# An antibody Fv against a Citrus TF-B3 domain protein

This site on a Citrus TF-B3 domain-containing protein sets aromatic side chains among polar loops. A binder must shelter the rings from water while satisfying the hydrogen-bonding groups around them.

Target: MPERFKNKIEEMGGSKVVRVIQKQLFWCDTTNQNNRLSIPFKQIENNFLEPEEKQWVVDREKPMENVKLIEPCLNKVTEVTLKKWKMSSTTLNLITTWHKEVLCNAANQLQIGSTVQLYAFRLAHNNNELCFALVNLDLVN

Starting Fv: VH: EVQLQQSGPELVKPGASVKISCKASGYTFTYSSMHWVKQSHGKSLEWVGYTDLEDGSTGYNQKFKSKATLTLDNSSRTAYMELRSLTSEDSAVYYCVRMIETRRGRITFYWGQGTTLTVSS VL: DIKMTQSPSSMYASLGERVTITCKASQGIKNLLSWFQQKPGKSPKTLIYRASRLEDGVPSRFSGSGSGQDYSLTISSLEYEDMGIYYCLQLYSDPLTFGAGTKLELK

In silico complex, binder last:
């Protein structure tokens, strides 16, 4: 994880940082109609959900709304929805605001083929709230 | 080598529906999506929509949203396009087109052989 | 929707001639453009991806260039087998949109 992101997470009071996935953005991650970042279950590197959250999102297939995400540019924290899709394969997805607020934010420099890392962390002072940070490894400073 | 085998030609009456299949073969190393393209009068190409082959999600060109339904049978590796309420304007060659993306940044397309649809009274 | 204006719509050229086909996008597409060739009676085949990258098995006489809104496909020395229809496609934004095609015929 870049030092800039560690500092930002610390400023927010975040802890328990784990990497969820490293992946290349594919065309379907960039479409307005899908409006989602796909997180295939088979590619998840670390468990990042607490038992109650897993029951809500994975077992009951309910959305977890208003989850904070630190954008690649660091200047913006947006809220995304985490939801399981069970279609031809099983995925977790960041939806609702993904395309407009994250992908289309020019400061993030996201495009097809960008390599990104998604991290999850916790805000202990706010009832151990789940948050994300999205790192664009191809971002030029 | 990636190969796409489409179902055979269709001759149908106005008002009917048709379901065109596209079976994918070959090993893939990356995400891929299946797209559908209409070719009219041997030249004009129009994108109909897509199915994500990893999660089965779909999207449509708004022009075709009321006309086409895209589905996926992942177990048989077969994508389908159903066209409904057919008119003579739907007569065309329809292609399935697999978009393949690699970690090396290659973005390429493999086209099926085409399915000729003739809508005639 | 991003409009792709392809020109010319048709052309005649002699063997060995340098041929250039252009596509102009109605907005910037960040080199997310592919070129296809469709020979008579066949399905289209990919020639170029990401505006300038040659697909495997495509002869080196084919090249692509451009950026932003303006793109071109060049055949450095036309051969008999190059006859057919050429298309550009932008994949920057849905809906995906094709150029109208360029029919290339030998004199």
């Amino acid at each position: 994880m870049p030092e800039r992101f560690k500092n930002k997470i610390e400023e927010m009071g975040g802890s328990k940082v784990v990497r969820v996935i490293q992946k290349q953005l594919f065309w379907c991650d960039t479409t307005n109609q899908n409006n989602r970042l796909s997180i295939p279950f088979k590619q998840i590197e670390n468990n990042f959900l607490e038992p109650e959250e897993k029951q809500w999102v994975v077992d009951r297939e309910k959305p977890m709304e208003n989850v904070k995400l630190i954008e690649p540019c660091l200047n913006k924290v947006t809220e995304v929805t985490l939801k399981k899709w069970k279609m031809s394969s099983t995925t977790l997805n960041l939806i609702t605001t993904w395309h407009k607020e994250v992908l289309c934010n020019a400061a993030n420099q996201l495009q097809i083929g960008s390599t990104v890392q998604l991290y999850a962390f916790r805000l202990a002072h706010n009832n151990n709230e789940l948050c994300f940070a999205l790192v664009n490894l191809d971002l030029v400073n | 080598e990636v190969q796409l085998q489409q179902s055979g030609p269709e001759l149908v009456k106005p008002g009917a529906s048709v379901k065109i299949s596209c079976k994918a073969s070959g090993y893939t190393f990356t995400y891929s999506s299946m797209h559908w393209v209409k070719q009219s009068h041997g030249k004009s190409l129009e994108w109909v929509g897509y199915t994500d082959l990893e999660d089965g999600s779909t999207g449509y060109n708004q022009k075709f949203k009321s006309k086409a339904t895209l589905t996926l049978d992942n177990s048989s590796r077969t994508a389908y396009m159903e066209l409904r309420s057919l008119t003579s304007e739907d007569s065309a060659v329809y292609y399935c087109v697999r978009m393949i993306e690699t970690r090396r940044g290659r973005i390429t397309f493999y086209w099926g052989q085409g399915t000729t649809l003739t809508v005639s009274s | 929707d991003i409009k792709m204006t392809q020109s010319p719509s048709s052309m005649y050229a002699s063997l060995g001639e340098r041929v250039t086909i252009t596509c102009k996008a109605s907005q910037g597409i960040k080199n997310l453009l592919s070129w296809f060739q469709q020979k008579p009676g066949k399905s289209p085949k990919t020639l170029i991806y990401r505006a300038s990258r040659l697909e495997d098995g495509v002869p080196s006489r084919f090249s692509g260039s451009g950026s932003g809104q303006d793109y071109s496909l060049t055949i450095s020395s036309l051969e008999y087998e190059d006859m057919g229809i050429y298309y550009c496609l932008q994949l920057y934004s849905d809906p995906l949109t094709f150029g109208a095609g360029t029919k290339l015929e030998l004199k």

Numbering is sequential along each chain, with HC marking the binder's heavy chain and LC its light chain. Initially, both chains surround target W27, the HC covers target F26 and R36, and the LC reaches target I112. All structures and outcomes here are computed predictions, untested by experiment.

## Around target W27 and R36

The first candidate, HC M99Y/E101R, is predicted to destabilize the complex greatly. In the starting CDR-H3, M99 rests against target W27, while E101 touches target F26 and W27 and hydrogen-bonds to the latter's backbone. The candidate cannot be placed reliably; added bulk and charge reversal are both plausible causes.

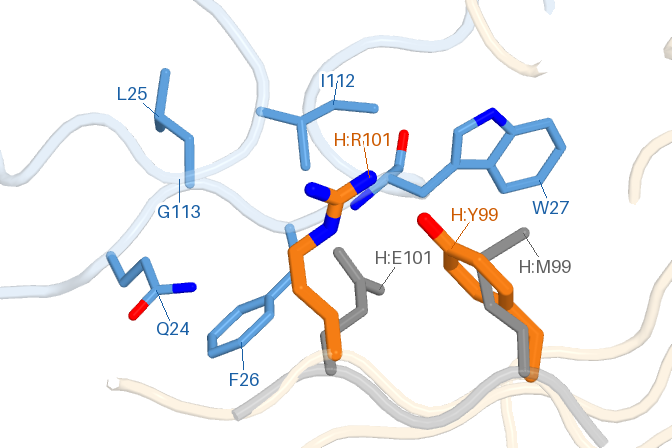
HC M99Y/E101R overlaid on the earlier pose near target F26 and W27, with old side chains gray, new ones orange and target residues blue. Dashes in these pictures mark polar contacts in a single prediction; the text counts only contacts that most of the models share.

With HC D55N and LC L91V, predicted binding is weaker. Neutral HC N55 in CDR-H2 gives up the salt bridge to target R36 and lies against target W85 and M87. The shorter LC V91 in CDR-L3 only grazes target W27, losing the leucine's packing and backbone hydrogen bond. Either loss could be responsible.

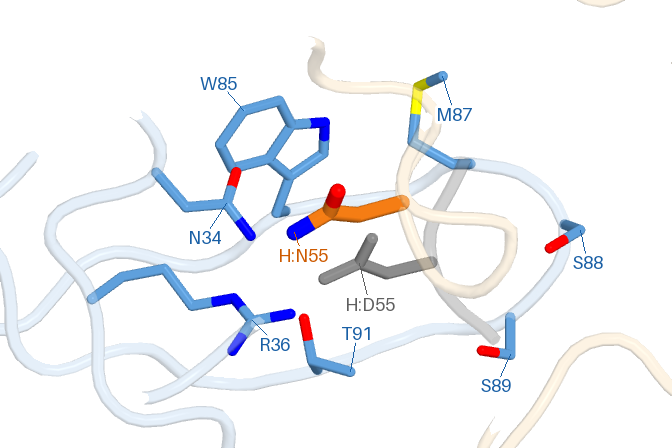
HC D55N with target R36, W85 and M87.

HC Y50I with LC L96Y comes out far behind in the prediction. HC Y50 covers target W27, C28 and N34 and hydrogen-bonds to target T31 and N34, while LC L96 lies against W27. Isoleucine offers neither ring nor hydroxyl, but with both positions changed and no reliable binding mode, the cause stays open.

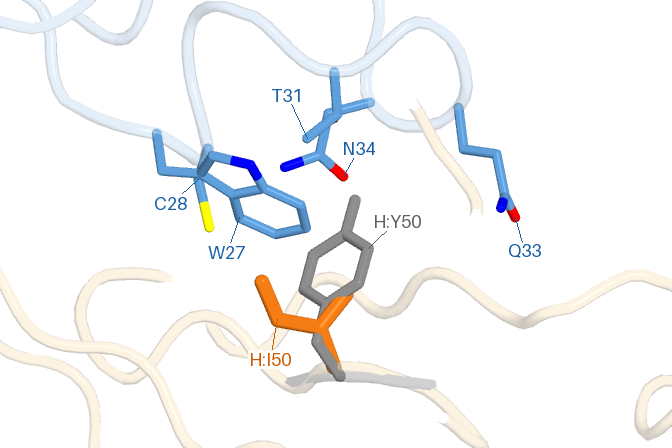
HC Y50I overlaid on the earlier pose beside target W27, C28, T31 and N34.

LC L91D alone is computed to be highly unfavorable. The leucine lies against target W27, and without it the model finds no convincing arrangement. A carboxylate is costly to strip of water and probably suits this nonpolar spot poorly.

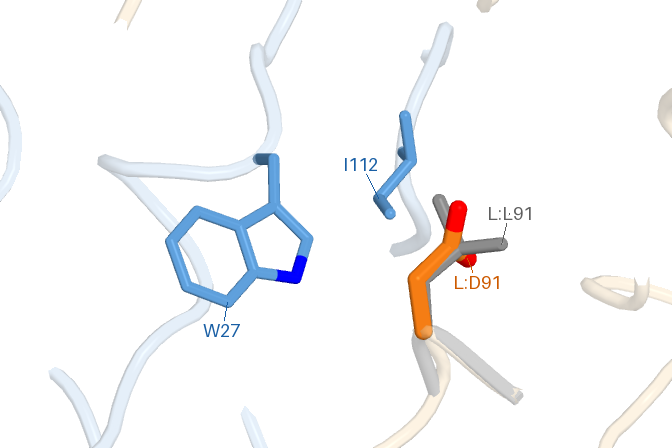
LC L91D overlaid on the earlier pose near target W27 and I112.

## CDR-H3 and the aromatic patch

Predicted binding is much weaker for HC H35Y/R103Y/I107M. H35 in CDR-H1 contacts target W27, whereas R103 and I107 only brush target Q24 and I112, respectively. Crowding beside W27 is a possible explanation, though the candidate's placement is too uncertain to show it.

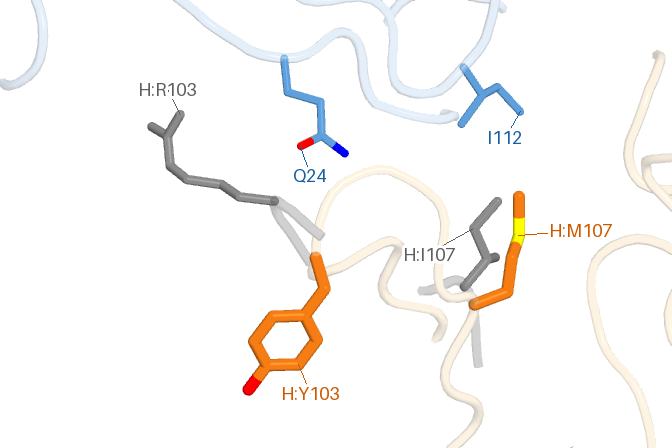
HC R103Y/I107M overlaid on the earlier pose with target Q24 and I112.

HC E101Q is predicted to stabilize the complex and becomes the working design. Glutamine keeps the contact with target F26, trades target W27 for I112, and hydrogen-bonds to the backbone of target L25 instead of W27. HC I107 also settles against I112. An amide can donate hydrogen bonds as well as accept them, and is probably easier than a charge to bury here.

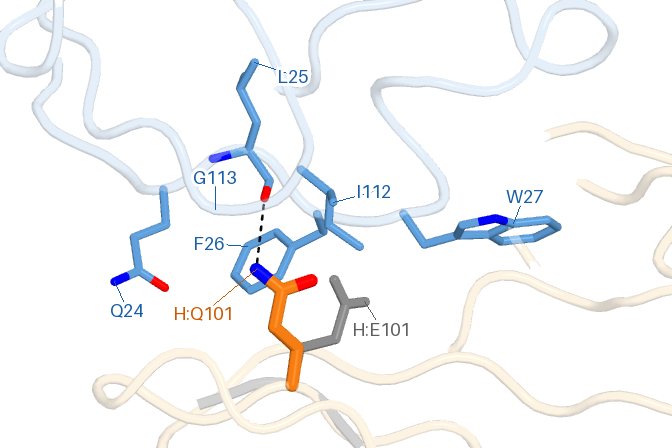
HC E101Q among target L25, F26, W27 and I112.

LC L96Y, now on its own, comes out far behind in the prediction. Leucine at this CDR-L3 position sits against target W27, and the tyrosine version has no dependable binding mode. The larger, hydroxyl-bearing ring may not fit, which could also account for the earlier result with HC Y50I.

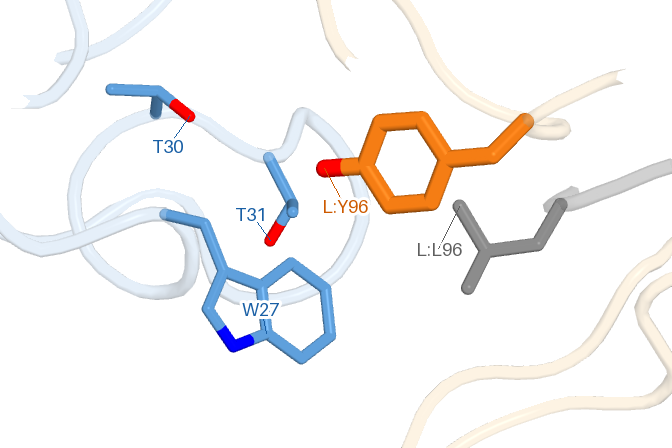
LC L96Y overlaid on the earlier pose near target W27, T30 and T31.

The pair HC Y31N and LC L91F is computed to be favorable, and both edits are carried forward. HC N31 in CDR-H1 maintains the contact with target F26. LC F91 keeps its backbone hydrogen bond to target W27 and reaches target I112, which HC Q101 releases. The added hydrophobic contact may help, but neither edit is tested alone.

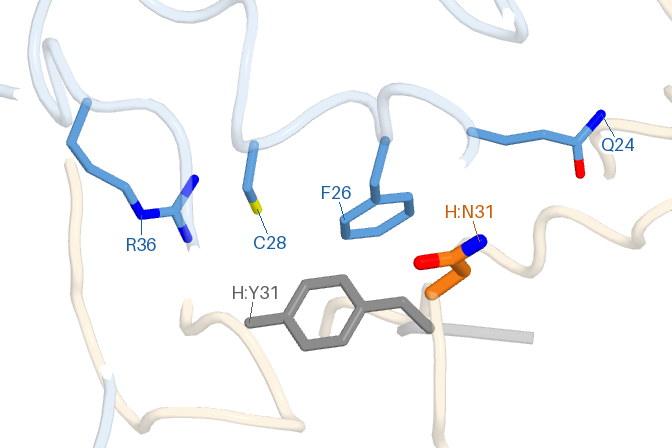
HC Y31N near target Q24 and F26.

For HC T102E/R104K with LC F91D, predicted binding is weaker. HC position 102 skims target Q24 before and after, and K104 gains only a faint contact there. LC D91 retains the backbone bond to target W27 but loses I112, again suggesting that this position needs a nonpolar side chain.

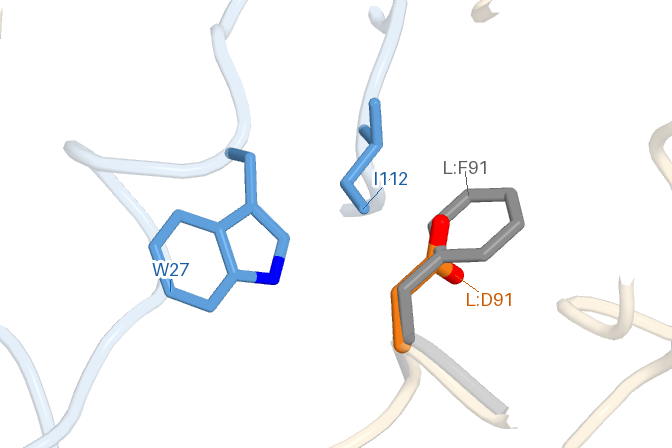
LC F91D with target W27 and I112.

## The rim near target Q24 and S88

HC T30Y/E54D/I107M comes out ahead in the prediction and becomes the working design. Threonine 30 makes no lasting contact, but Y30 lies against target Q24 and hydrogen-bonds to its backbone. M107 extends from target I112 to G113, and D54 preserves the backbone bond to target S89. HC Q101 and T102 also engage Q24, while hydrogen bonds from HC S57 and LC F91 lapse. The broader grip on Q24 is a plausible source of the gain, though the edits cannot be separated.

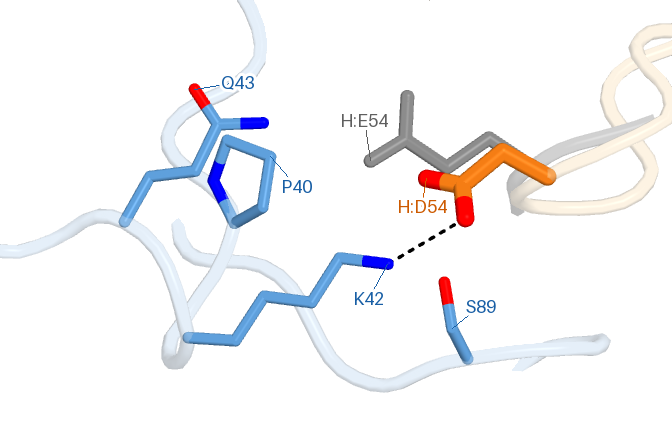
HC E54D near target K42, Q43 and S89.

HC R104K with LC K30N/F91D is predicted to destabilize the complex severely. HC R104 is marginal to the interface, but LC K30 rests on target Q111 and LC F91 on target I112. No reliable placement emerges. Aspartate at LC 91 is again a suspect, perhaps compounded by shortening LC 30.

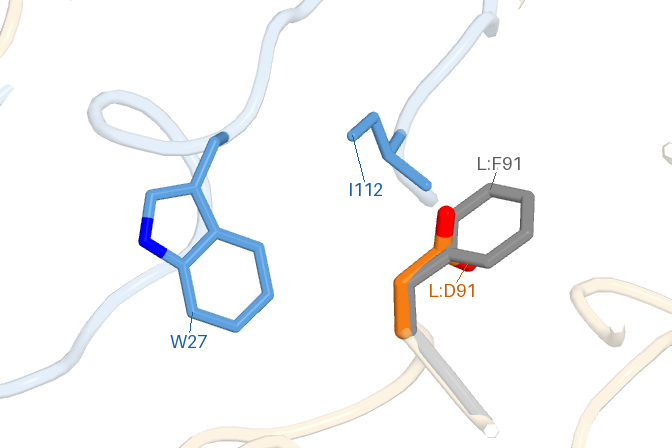
LC F91D overlaid on the earlier pose near target W27 and I112.

HC R104K alone leaves predicted binding essentially unchanged, and arginine stays. Both cationic side chains merely brush target Q24. This points to the accompanying edits as the likelier cause of the earlier setbacks involving K104.

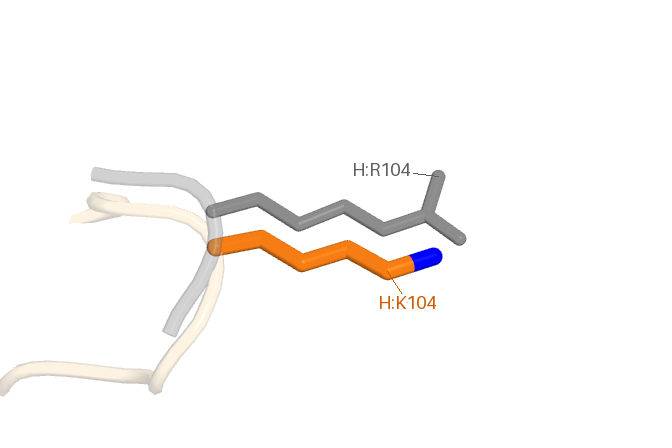
HC R104K, with no target residue close enough to be drawn.

HC R103G is computed to be unfavorable. The backbone hydrogen bond from position 103 to target Q24 disappears, and HC Y30 and Q101 lose Q24 too, although the bonds from HC S57 and LC F91 return. Since glycine still has the backbone groups, the loss probably reflects a looser or reshaped CDR-H3.

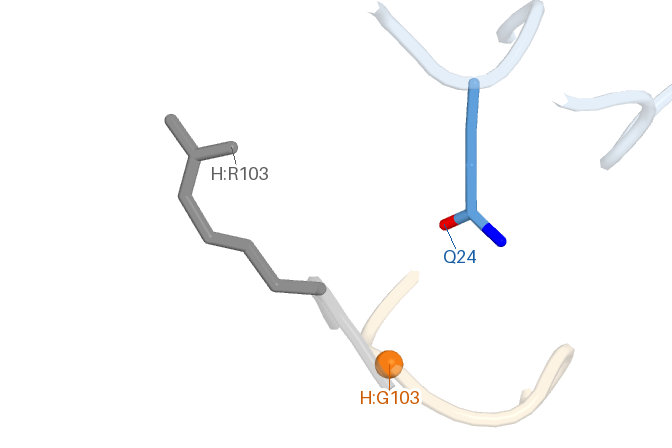
HC R103G beside target Q24.

Predicted binding is far weaker with HC Y30V/D55S. Valine loses target Q24 and only grazes target Q43. Serine forfeits both the salt bridge to target R36 and a backbone hydrogen bond with target S88. HC Q101 and T102 also leave Q24. Two separate anchors go at once, so their individual worth is unresolved.

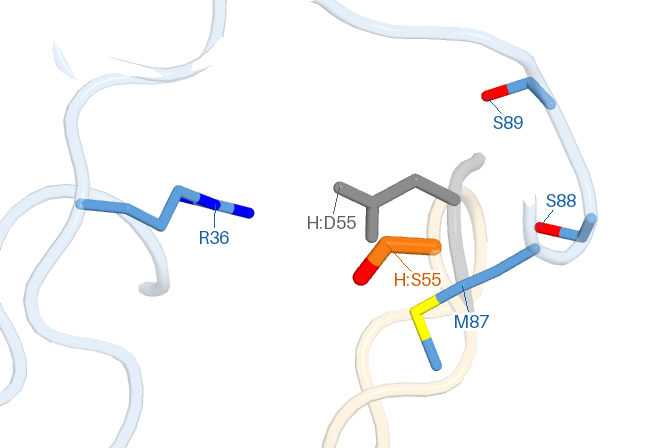
HC D55S with target R36, M87 and S88.

HC G56S/G105R comes out far behind in the prediction. S56 loses the glycine's light contact with target M87 and S88. R105 forms a new salt bridge to target D138, yet HC Y30 and T102 let go of target Q24. Either glycine may permit a loop shape that other residues resist, and the new ion pair does not compensate.

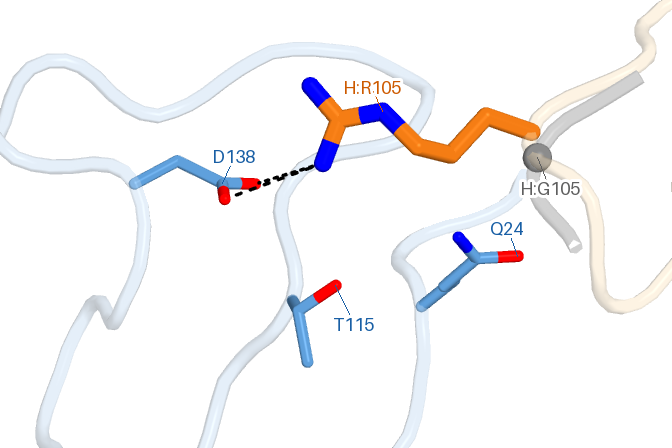
HC G105R with target Q24 and D138.

HC Q101V/R104T with LC L96F is computed to be strongly unfavorable. HC V101 touches target F26 and I112 but has no amide, and the bond to the target L25 backbone is lost. HC Y30, V101 and T104 are all off target Q24. LC F96 still meets target W27, but HC W47 no longer does. The missing amide and the extra bulk at LC 96 may both contribute.

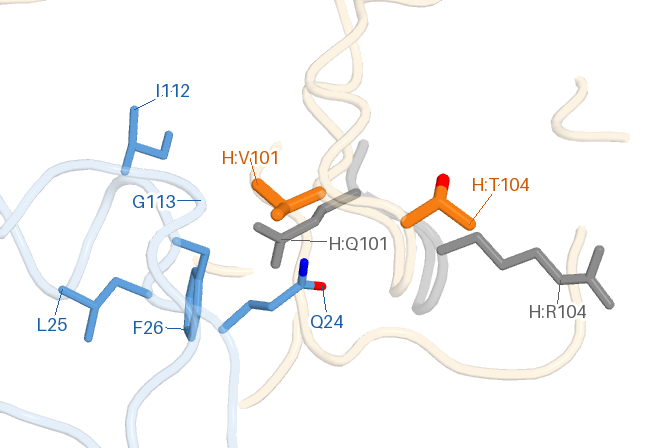
HC Q101V/R104T near target Q24, L25, F26 and I112.

## The assembled interface

The best design carries HC T30Y/Y31N/E54D/E101Q/I107M and LC L91F. Its predicted binding is much stronger than that of the starting Fv, and its interface is modelled with confidence.

Final Fv: VH: EVQLQQSGPELVKPGASVKISCKASGYTFYNSSMHWVKQSHGKSLEWVGYTDLDDGSTGYNQKFKSKATLTLDNSSRTAYMELRSLTSEDSAVYYCVRMIQTRRGRMTFYWGQGTTLTVSS VL: DIKMTQSPSSMYASLGERVTITCKASQGIKNLLSWFQQKPGKSPKTLIYRASRLEDGVPSRFSGSGSGQDYSLTISSLEYEDMGIYYCLQFYSDPLTFGAGTKLELK

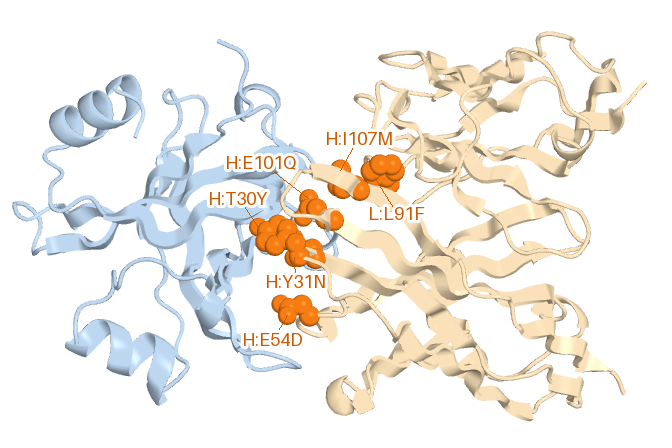
The whole complex, with the target pale blue, the binder pale orange and side chains that differ from the start as orange spheres.

The predictions favor a close-fitting shell around target W27, made of HC H35, W47, Y50 and M99 and LC L96. They favor neutral glutamine at HC 101, bonded to the target L25 backbone, and hydrophobic side chains facing target I112, such as LC F91 and HC M107. At the rim, the preferred design holds target Q24 with HC Y30 and the backbone of HC T102 and R103, and pairs acidic HC D55 with target R36. HC 104 tolerates either arginine or lysine.

The clearest things to avoid are aspartate at LC 91, tyrosine at LC 96 and glycine at HC 103. Evidence from combined edits also argues, less firmly, against enlarging the other residues around target W27, removing the charge at HC 55, or replacing the loop glycines at HC 56 and 105.